Engineer: The target is the DAC domain of the DNA integrity scanning protein DisA from Beutenbergia cavernae: DPTGRAVLRAVAPGTELRDGLERILRGRTGALIVLGYDEVVEEMCSGGFVLDVAFSATRLRELAKMDGAIVLDRGATRVLRAAVQLLPDAAIETGESGTRHRTAERAAKQTGFPVISVSQSMRIVAIYSDGRRWVLEDS

The starting binder is a nanobody, numbered sequentially along its chain: EVQLVESGGGLVQPGGSLTLSCAASGFTISTYAMAWYRQAPGKKRELVAGIDDVGNTAYMDSVKGRFTISRDNAKNSVYLQMNSLRAEDTAVYYCATNYTSDILLLLLPDAIDLWGQGTLVTVSS

Modelled complex:
Amino acid sequence: DPTGRAVLRAVAPGTELRDGLERILRGRTGALIVLGYDEVVEEMCSGGFVLDVAFSATRLRELAKMDGAIVLDRGATRVLRAAVQLLPDAAIETGESGTRHRTAERAAKQTGFPVISVSQSMRIVAIYSDGRRWVLEDS
Amino acid sequence: EVQLVESGGGLVQPGGSLTLSCAASGFTISTYAMAWYRQAPGKKRELVAGIDDVGNTAYMDSVKGRFTISRDNAKNSVYLQMNSLRAEDTAVYYCATNYTSDILLLLLPDAIDLWGQGTLVTVSS
Repeated sequence: DPTGRAVLRAVAPGTELRDGLERILRGRTGALIVLGYDEVVEEMCSGGFVLDVAFSATRLRELAKMDGAIVLDRGATRVLRAAVQLLPDAAIETGESGTRHRTAERAAKQTGFPVISVSQSMRIVAIYSDGRRWVLEDS
Repeated sequence: EVQLVESGGGLVQPGGSLTLSCAASGFTISTYAMAWYRQAPGKKRELVAGIDDVGNTAYMDSVKGRFTISRDNAKNSVYLQMNSLRAEDTAVYYCATNYTSDILLLLLPDAIDLWGQGTLVTVSS
């Protein structure tokens, strides 16, 4: 699966994205992160901020302190949106019970981009892509 | 005396334009990220626009395309050009900085170290 391999590479140990996700989890905040930006993603976003700045693990951790979602480019090199409310189509089927996880799954299905959900209460990182779900393992 | 002083607020009709100015004194802004925040009655203070020391910008979604933040380091000043004003833009506008070069820390009001006294913008017919 080329899309699954690309997602796993983006969150591999040693990447800035993986480091940022681990920082968020240890900081006991949640997060909702979209890895891609196009017209579909733009139309799904409400409110928040528009920017275009270099991505880093530290920046991801700080941005996750705000409510809402963070939108990165496909390669996780730029931060493009922050503190946005993601409004995916509520008719899209999801097997998740938590609001953040449900939103992430729906957004991934609707946009075709990977979406990452960090749950402080469950202490997990879930990645939704191509109708599949991965849970990031702690090494 | 370290301070930020805003000016340029006033009453303007919907669809109109206004330019806000922020003059810094007691320190030099050239290496710092600078921001405009606003606060409408009964609302929390929210970031409108930010600009870092090298010109990267961030904007509140609702103002993107209508507002432009800029800086003039020689005049030690920051500006907010506001076009296509709407009633929802009515607020007191504040100039702010966190004394860092990091534009993303401007998004966090608790990270702001210096606030101006504010200038009132009223958009009303």

Analyst: All structures and outcomes here are computed rather than measured, with each effect coming from a comparison of predicted interfaces.

Engineer: The first step combines Val54Gly in the binder's CDR2 with Tyr99Phe and Ser101Gly in CDR3. What happens?

Analyst: Predicted binding is about the same, so the starting design stays. None of these positions has a steady contact with the target before or after, which may be why trimming them matters little. Elsewhere, binder Lys64 stops touching target Val50.

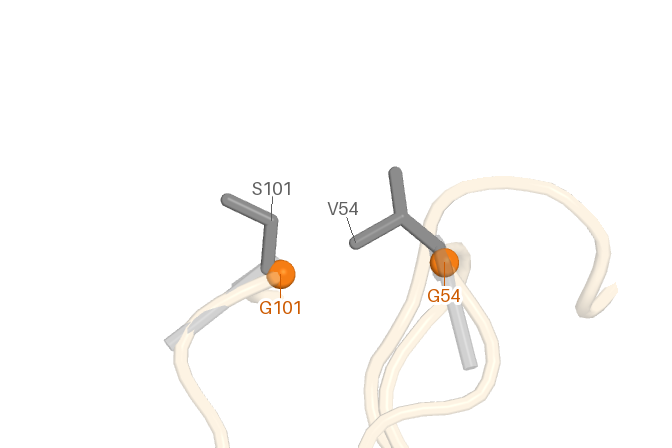
Val54Gly and Ser101Gly, with old side chains in gray and new ones in orange; target residues, blue in close-ups, are too distant to appear here. Dashes in these pictures mark polar contacts in a single prediction; the text follows the consensus of the predictions, so the two can differ.

Engineer: What about Ile103Pro and Pro109Gly, both in CDR3?

Analyst: That makes a far poorer predicted binder, and both edits are dropped. Originally, binder Ile103 grazes target Val53 and binder Pro109 has no lasting contact. Afterward, the nanobody cannot be placed reliably. Proline restricts the backbone and glycine frees it, so the loop may change shape.

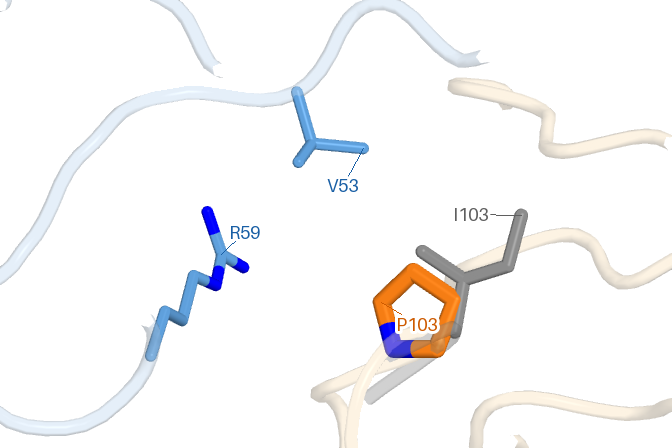
Ile103Pro with target Val53 and Arg59.

Engineer: And Asp53His in CDR2 with Ser101Thr in CDR3?

Analyst: Expected affinity is essentially unchanged, and neither edit is kept. Old and new side chains alike make no consistent contact with the target. The binder's Met60 loses its packing against target Phe49, at no apparent cost.

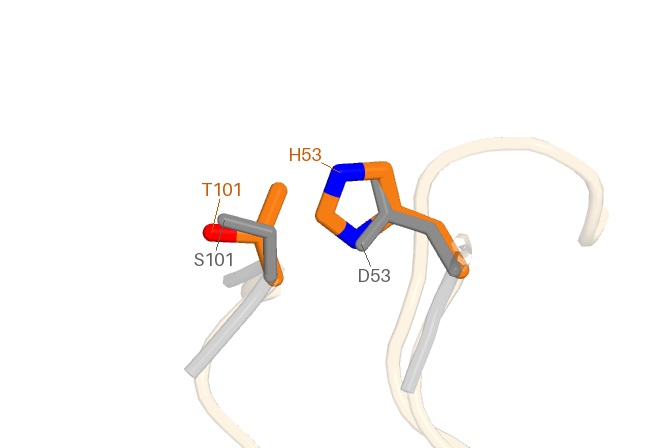
Asp53His and Ser101Thr, with no target residue near enough to draw.

Engineer: How does Leu108Phe in CDR3 fare?

Analyst: It is predicted to boost binding, and this becomes the best design so far. Both leucine and phenylalanine rest against Met66 in a target loop, so the partner is the same. Methionine's flexible, sulfur-containing side chain often pairs well with aromatic rings, and the broader ring may cover it better.

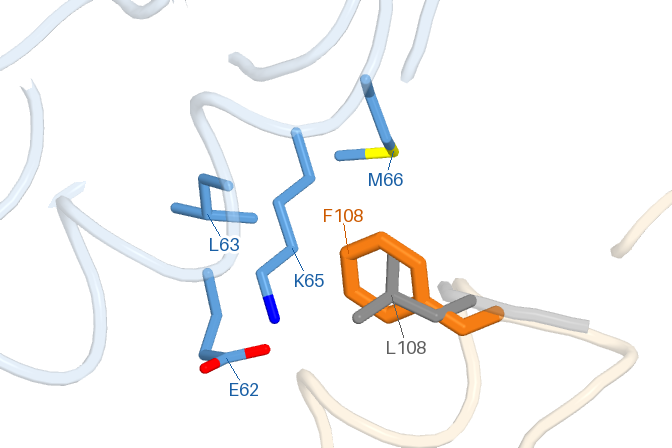
Leu108Phe with target Glu62, Leu63, Lys65 and Met66.

Engineer: With Phe108 in the binder, what does Ile103Leu do?

Analyst: It is expected to reduce affinity, so isoleucine stays. Either residue only brushes target Val53, but contacts shift elsewhere. Binder Asp61 gains a hydrogen bond to the backbone of target Gly47, binder Lys64 a salt bridge to target Glu42, and binder Leu104 packing against target Leu51. Meanwhile, binder Asp102 loses its salt bridge to target Arg59, which may outweigh those gains.

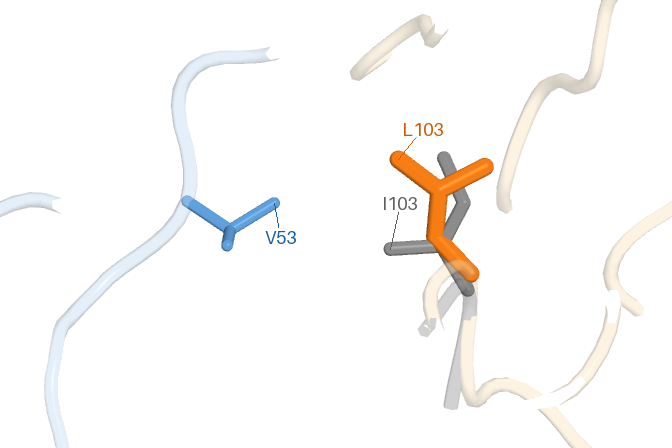
Ile103Leu with target Val53.

Engineer: What comes of Tyr59Leu in CDR2?

Analyst: Predicted binding holds about level, and tyrosine is retained. This position hydrogen-bonds to target Val50 backbone to backbone, which leucine can do too. Binder Lys64 gains a salt bridge with target Glu42, while binder Met60 comes off target Phe49.

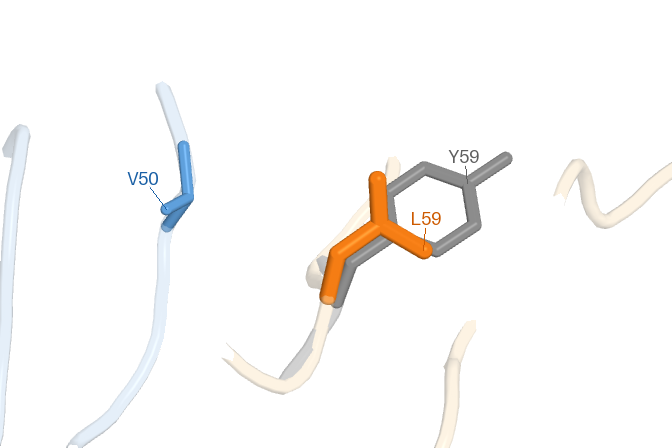
Tyr59Leu with target Val50.

Engineer: And Ile103Pro by itself?

Analyst: It is predicted to diminish binding sharply and is discarded. Isoleucine lightly touches target Val53, and proline lightly touches both Val53 and Arg59. Binder Leu104 and Phe108 even gain packing against target Leu51 and Glu62, respectively, so the contacts don't explain the drop. Proline may strain the loop, and it could be enough to account for the earlier result with Pro109Gly.

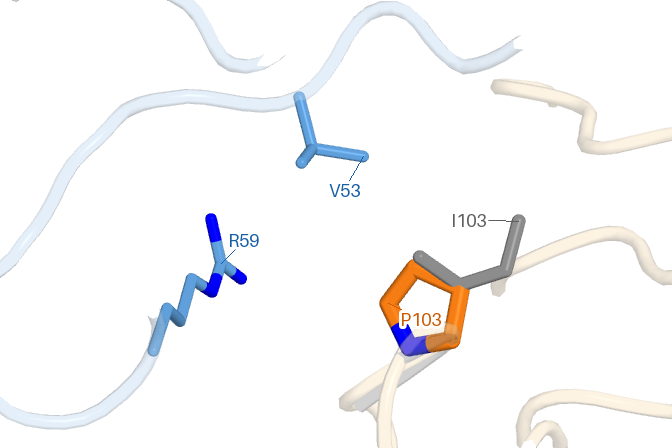
Ile103Pro beside target Val53 and Arg59.

Engineer: The next step pairs Thr100Gly with Leu105Lys in CDR3. What is the result?

Analyst: The pair gives a far better predicted binder, and both edits are carried forward. Binder position 100 has no steady contact either way. Leu105 has none either, but the lysine replacing it forms a salt bridge with Glu62 on the target's helix. Binder Asn56 also settles against target Val53. The new charge pair is the likeliest explanation, though glycine may help the loop adjust, and this step doesn't separate the two.

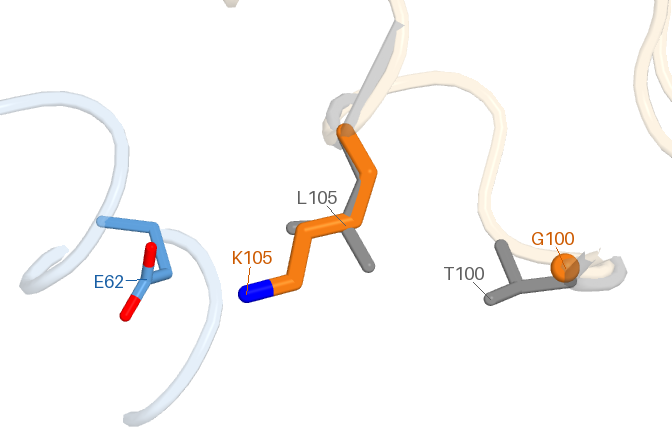
Leu105Lys and Thr100Gly with target Glu62.

Engineer: What about Leu104Phe, in the same loop?

Analyst: This edit is expected to reduce affinity and is not kept. Leucine lies against target Leu51, Val53, Arg59 and Leu63. Phenylalanine keeps the helix residues Arg59 and Leu63 and adds Glu62, but leaves the loop residues. Binder Asn56, Met60 and Lys64 also lose their packing against target Val53, Phe49 and Val50, respectively. The ring may be too bulky, nudging the binder away from that loop.

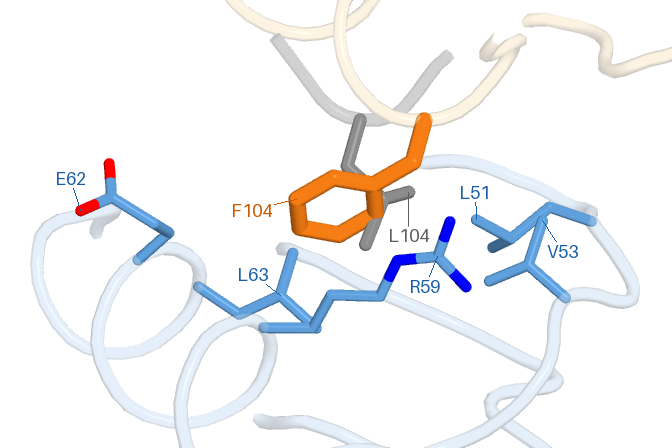
Leu104Phe with target Leu51, Val53, Arg59, Glu62 and Leu63.

Engineer: How do Asn56Tyr and Ala58Phe in CDR2 do alongside Asp102Trp in CDR3?

Analyst: They are predicted to diminish binding greatly, and all are dropped. Beforehand, binder Asn56 rests on target Val53, binder Ala58 skims target Val50 and Leu51, and binder Asp102 pairs with target Arg59. With the three aromatics, no dependable binding arrangement emerges. Crowding and the lost charge are both plausible causes.

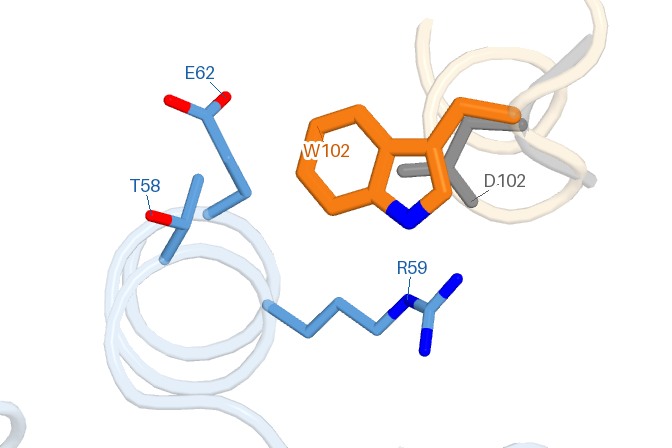
Asp102Trp with target Thr58, Arg59 and Glu62.

Engineer: And Tyr59Val, Asp102Tyr and Ile103Val together?

Analyst: The result is a much poorer predicted binder, so the best design so far stands. Binder Val59 keeps the backbone bond to target Val50, and binder Val103 still grazes target Val53. Tyrosine at 102, however, trades the salt bridge with target Arg59 for a faint touch. Binder Lys105 also loses its bridge to target Glu62, and binder Asn56 its packing on target Val53. Losing both charge pairs on the helix probably matters most.

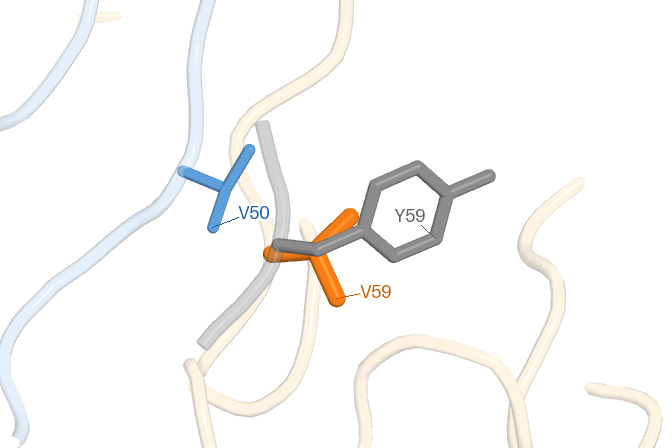
Tyr59Val with target Val50.

Engineer: What happens with Lys105Leu and Phe108Lys?

Analyst: They are expected to reduce affinity, and neither stays. Binder Leu105 touches target Glu62 but cannot form lysine's salt bridge. Binder Lys108 still lies against target Met66, though without an aromatic face, and binder Asn56 slips off target Val53. The result fits a preference for positive charge at 105 and a ring at 108, without showing each one's share.

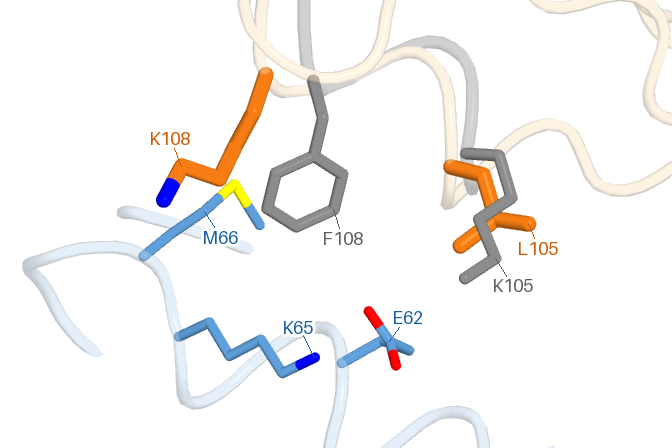
Phe108Lys and Lys105Leu with target Glu62, Lys65 and Met66.

Engineer: What about Thr57Ala in CDR2 with Leu104Val and Pro109Leu in CDR3?

Analyst: This is a slightly better predicted binder, and all three edits join the best design so far. Binder position 57 brushes target Val50, Leu51 and Asp52 as before, and binder position 109 still has no steady partner. Valine at 104 keeps target Arg59 and Leu63 but gives up Leu51 and Val53, and binder Asn56 loses its packing against Val53 too. The contacts don't explain the small gain, but they suggest that a compact side chain suffices at 104.

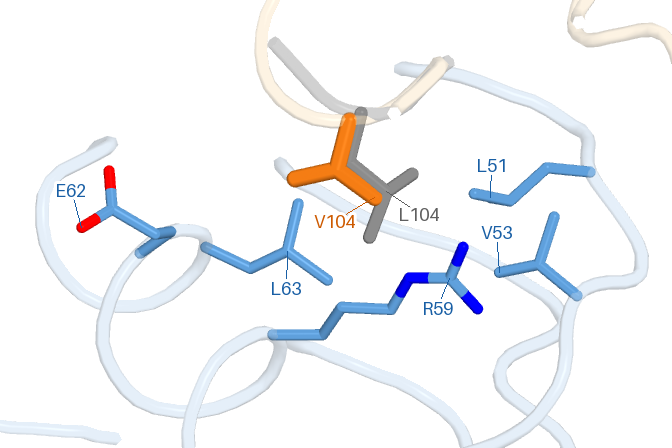
Leu104Val with target Leu51, Val53, Arg59, Glu62 and Leu63.

Engineer: How does Tyr59Asp with Phe108Ile compare?

Analyst: The combination is predicted to diminish binding and is set aside. Aspartate preserves the backbone bond to target Val50. By now binder Phe108 spreads across target Glu62, Lys65 and Met66, whereas isoleucine reaches only Glu62. Binder Lys105 loses its salt bridge to that glutamate, and binder Met60 leaves target Phe49. Reduced coverage at 108 is a reasonable explanation, although the added negative charge may contribute.

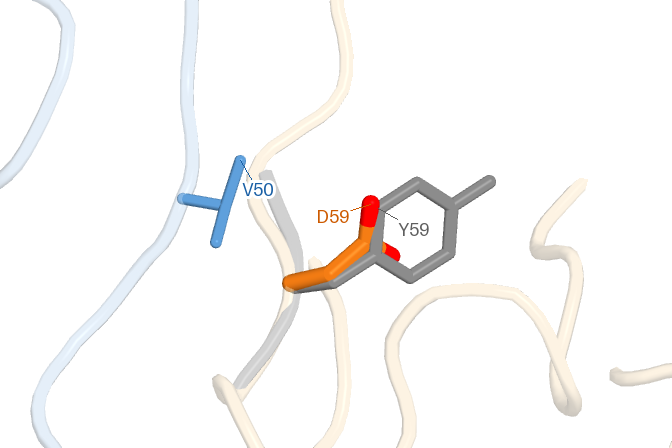
Tyr59Asp with target Val50.

Engineer: What does Leu107Trp in CDR3 do?

Analyst: It is expected to reduce affinity severely, so leucine remains. Both side chains sit against target Phe49 and Met66. With tryptophan, binder Ala58, Asp102 and Val104 gain packing against target Leu51, Arg59 and Glu62, respectively, but binder Lys105 loses its salt bridge to Glu62. The large ring may fit only by shifting the loop.

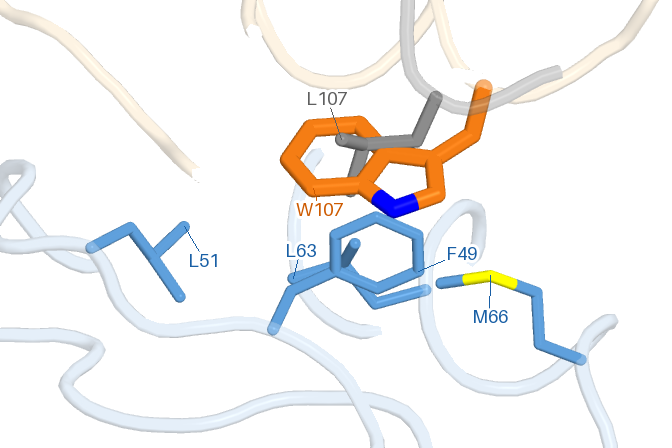
Leu107Trp with target Phe49, Leu51, Leu63 and Met66.

Engineer: And Leu107Lys?

Analyst: That yields a far poorer predicted binder and is not adopted. Leucine covers target Phe49 and Met66, while with lysine the nanobody's placement becomes uncertain. Burying a charge against those nonpolar residues is probably costly. Together with the tryptophan result, this suggests the site is selective for both size and hydrophobicity.

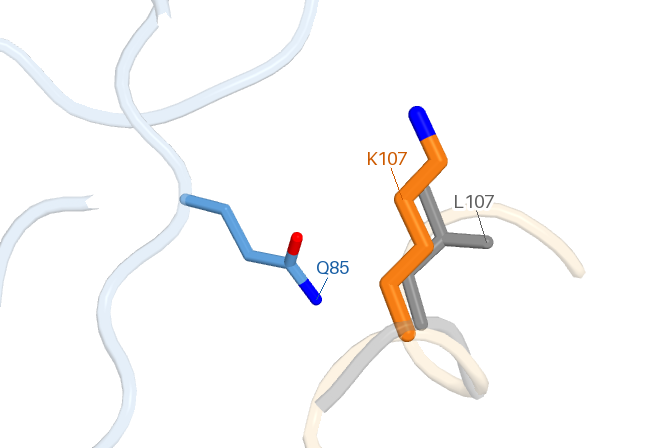
Leu107Lys with target Gln85, the old binder overlaid on the new pose.

Engineer: What follows from Asn56Val, Tyr59Trp and Asp102Tyr?

Analyst: Together they are predicted to diminish binding steeply, and none is kept. Binder position 56 goes from grazing target Asp52 and Val53 to grazing only Asp52. Tryptophan keeps the backbone bond to target Val50 and adds packing there, while binder Ala58 gains packing on target Leu51. Binder Lys64 trades Val50 for a salt bridge with target Glu42, which also ends up near the like charge of binder Asp61. Perhaps more importantly, binder Tyr102 leans on target Arg59 without a salt bridge, and binder Lys105 loses its bridge to target Glu62.

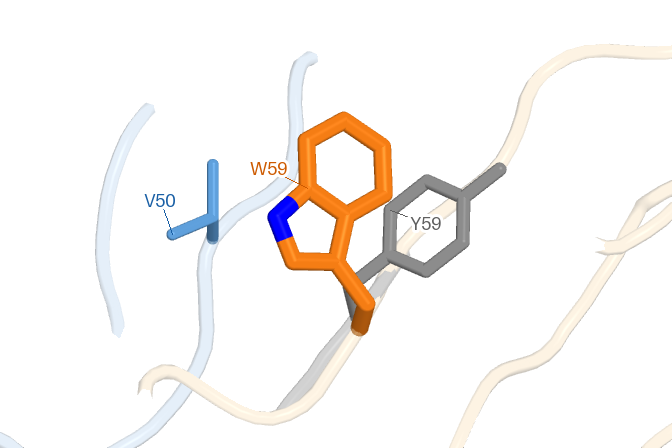
Tyr59Trp with target Val50.

Engineer: How about Tyr59Leu, Asp102Tyr and Leu107Trp?

Analyst: They are expected to reduce affinity greatly, and the best design so far is unchanged. The original residues supply the backbone bond to target Val50, the salt bridge to target Arg59 and the packing on target Phe49 and Met66. The variant has no trustworthy placement to compare. Tyr59Leu alone is about neutral in an earlier design, whereas Leu107Trp alone is very costly, so the CDR3 edits are the likelier cause.

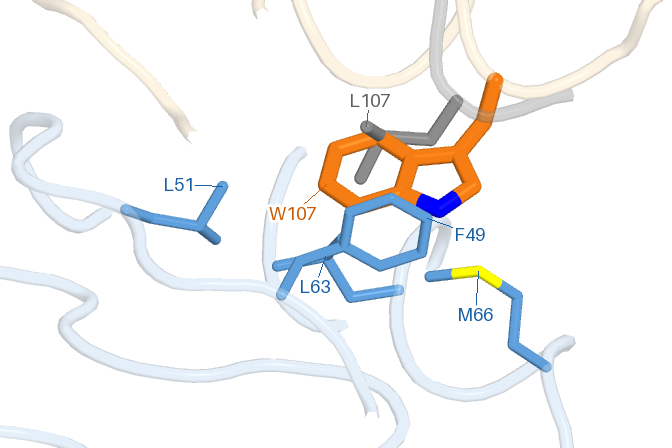
Leu107Trp beside target Phe49, Leu51, Leu63 and Met66.

Engineer: Which design is best overall?

Analyst: The one carrying Thr57Ala, Thr100Gly, Leu104Val, Leu105Lys, Leu108Phe and Pro109Leu. It is a far better predicted binder than the start, and its interface is modelled with confidence. Its sequence is: EVQLVESGGGLVQPGGSLTLSCAASGFTISTYAMAWYRQAPGKKRELVAGIDDVGNAAYMDSVKGRFTISRDNAKNSVYLQMNSLRAEDTAVYYCATNYGSDIVKLLFLDAIDLWGQGTLVTVSS

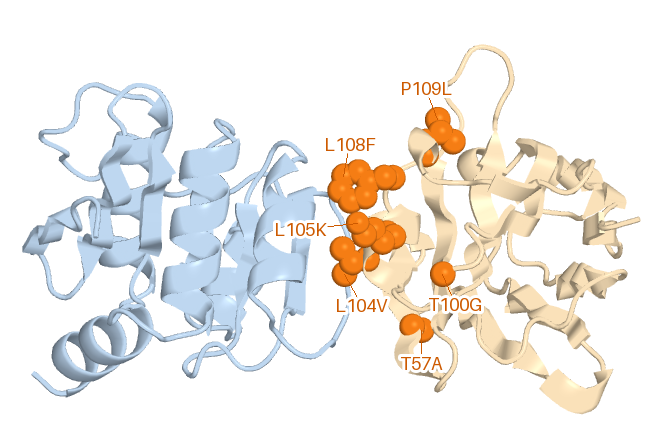
The whole final complex, with the target in pale blue, the binder in pale orange and side chains that differ from the start as orange spheres.

Engineer: So what does this target want from a binder?

Analyst: The predictions favor a CDR3 that matches both charges on the target's helix, with an acidic residue at binder position 102 for target Arg59 and a basic one at 105 for target Glu62. Beside these, they favor hydrophobic side chains of particular sizes: valine or leucine at 104 against target Arg59 and Leu63, leucine at 107 against target Phe49 and Met66, and phenylalanine at 108 across target Glu62, Lys65 and Met66.

CDR2 and the framework carry the rest of the modelled interface. Binder position 59 bonds to target Val50 through its backbone, with tyrosine and leucine serving about equally. Binder Leu47 and Met60 rest on target Phe49, and binder Lys64 on target Val50. Binder Asp61 touches target Gly47, shares a backbone bond with target Gly48 and forms a salt bridge with target Arg81. These framework residues are never edited, so their alternatives are unknown.

The predictions disfavor phenylalanine at binder position 104, tryptophan or lysine at 107, and proline or leucine in place of Ile103, even though that residue hardly meets the target. Aromatics at 102 also fare badly, though they appear only alongside other edits. Overall, the predictions favor preserving both salt bridges to the helix over adding contacts at their expense.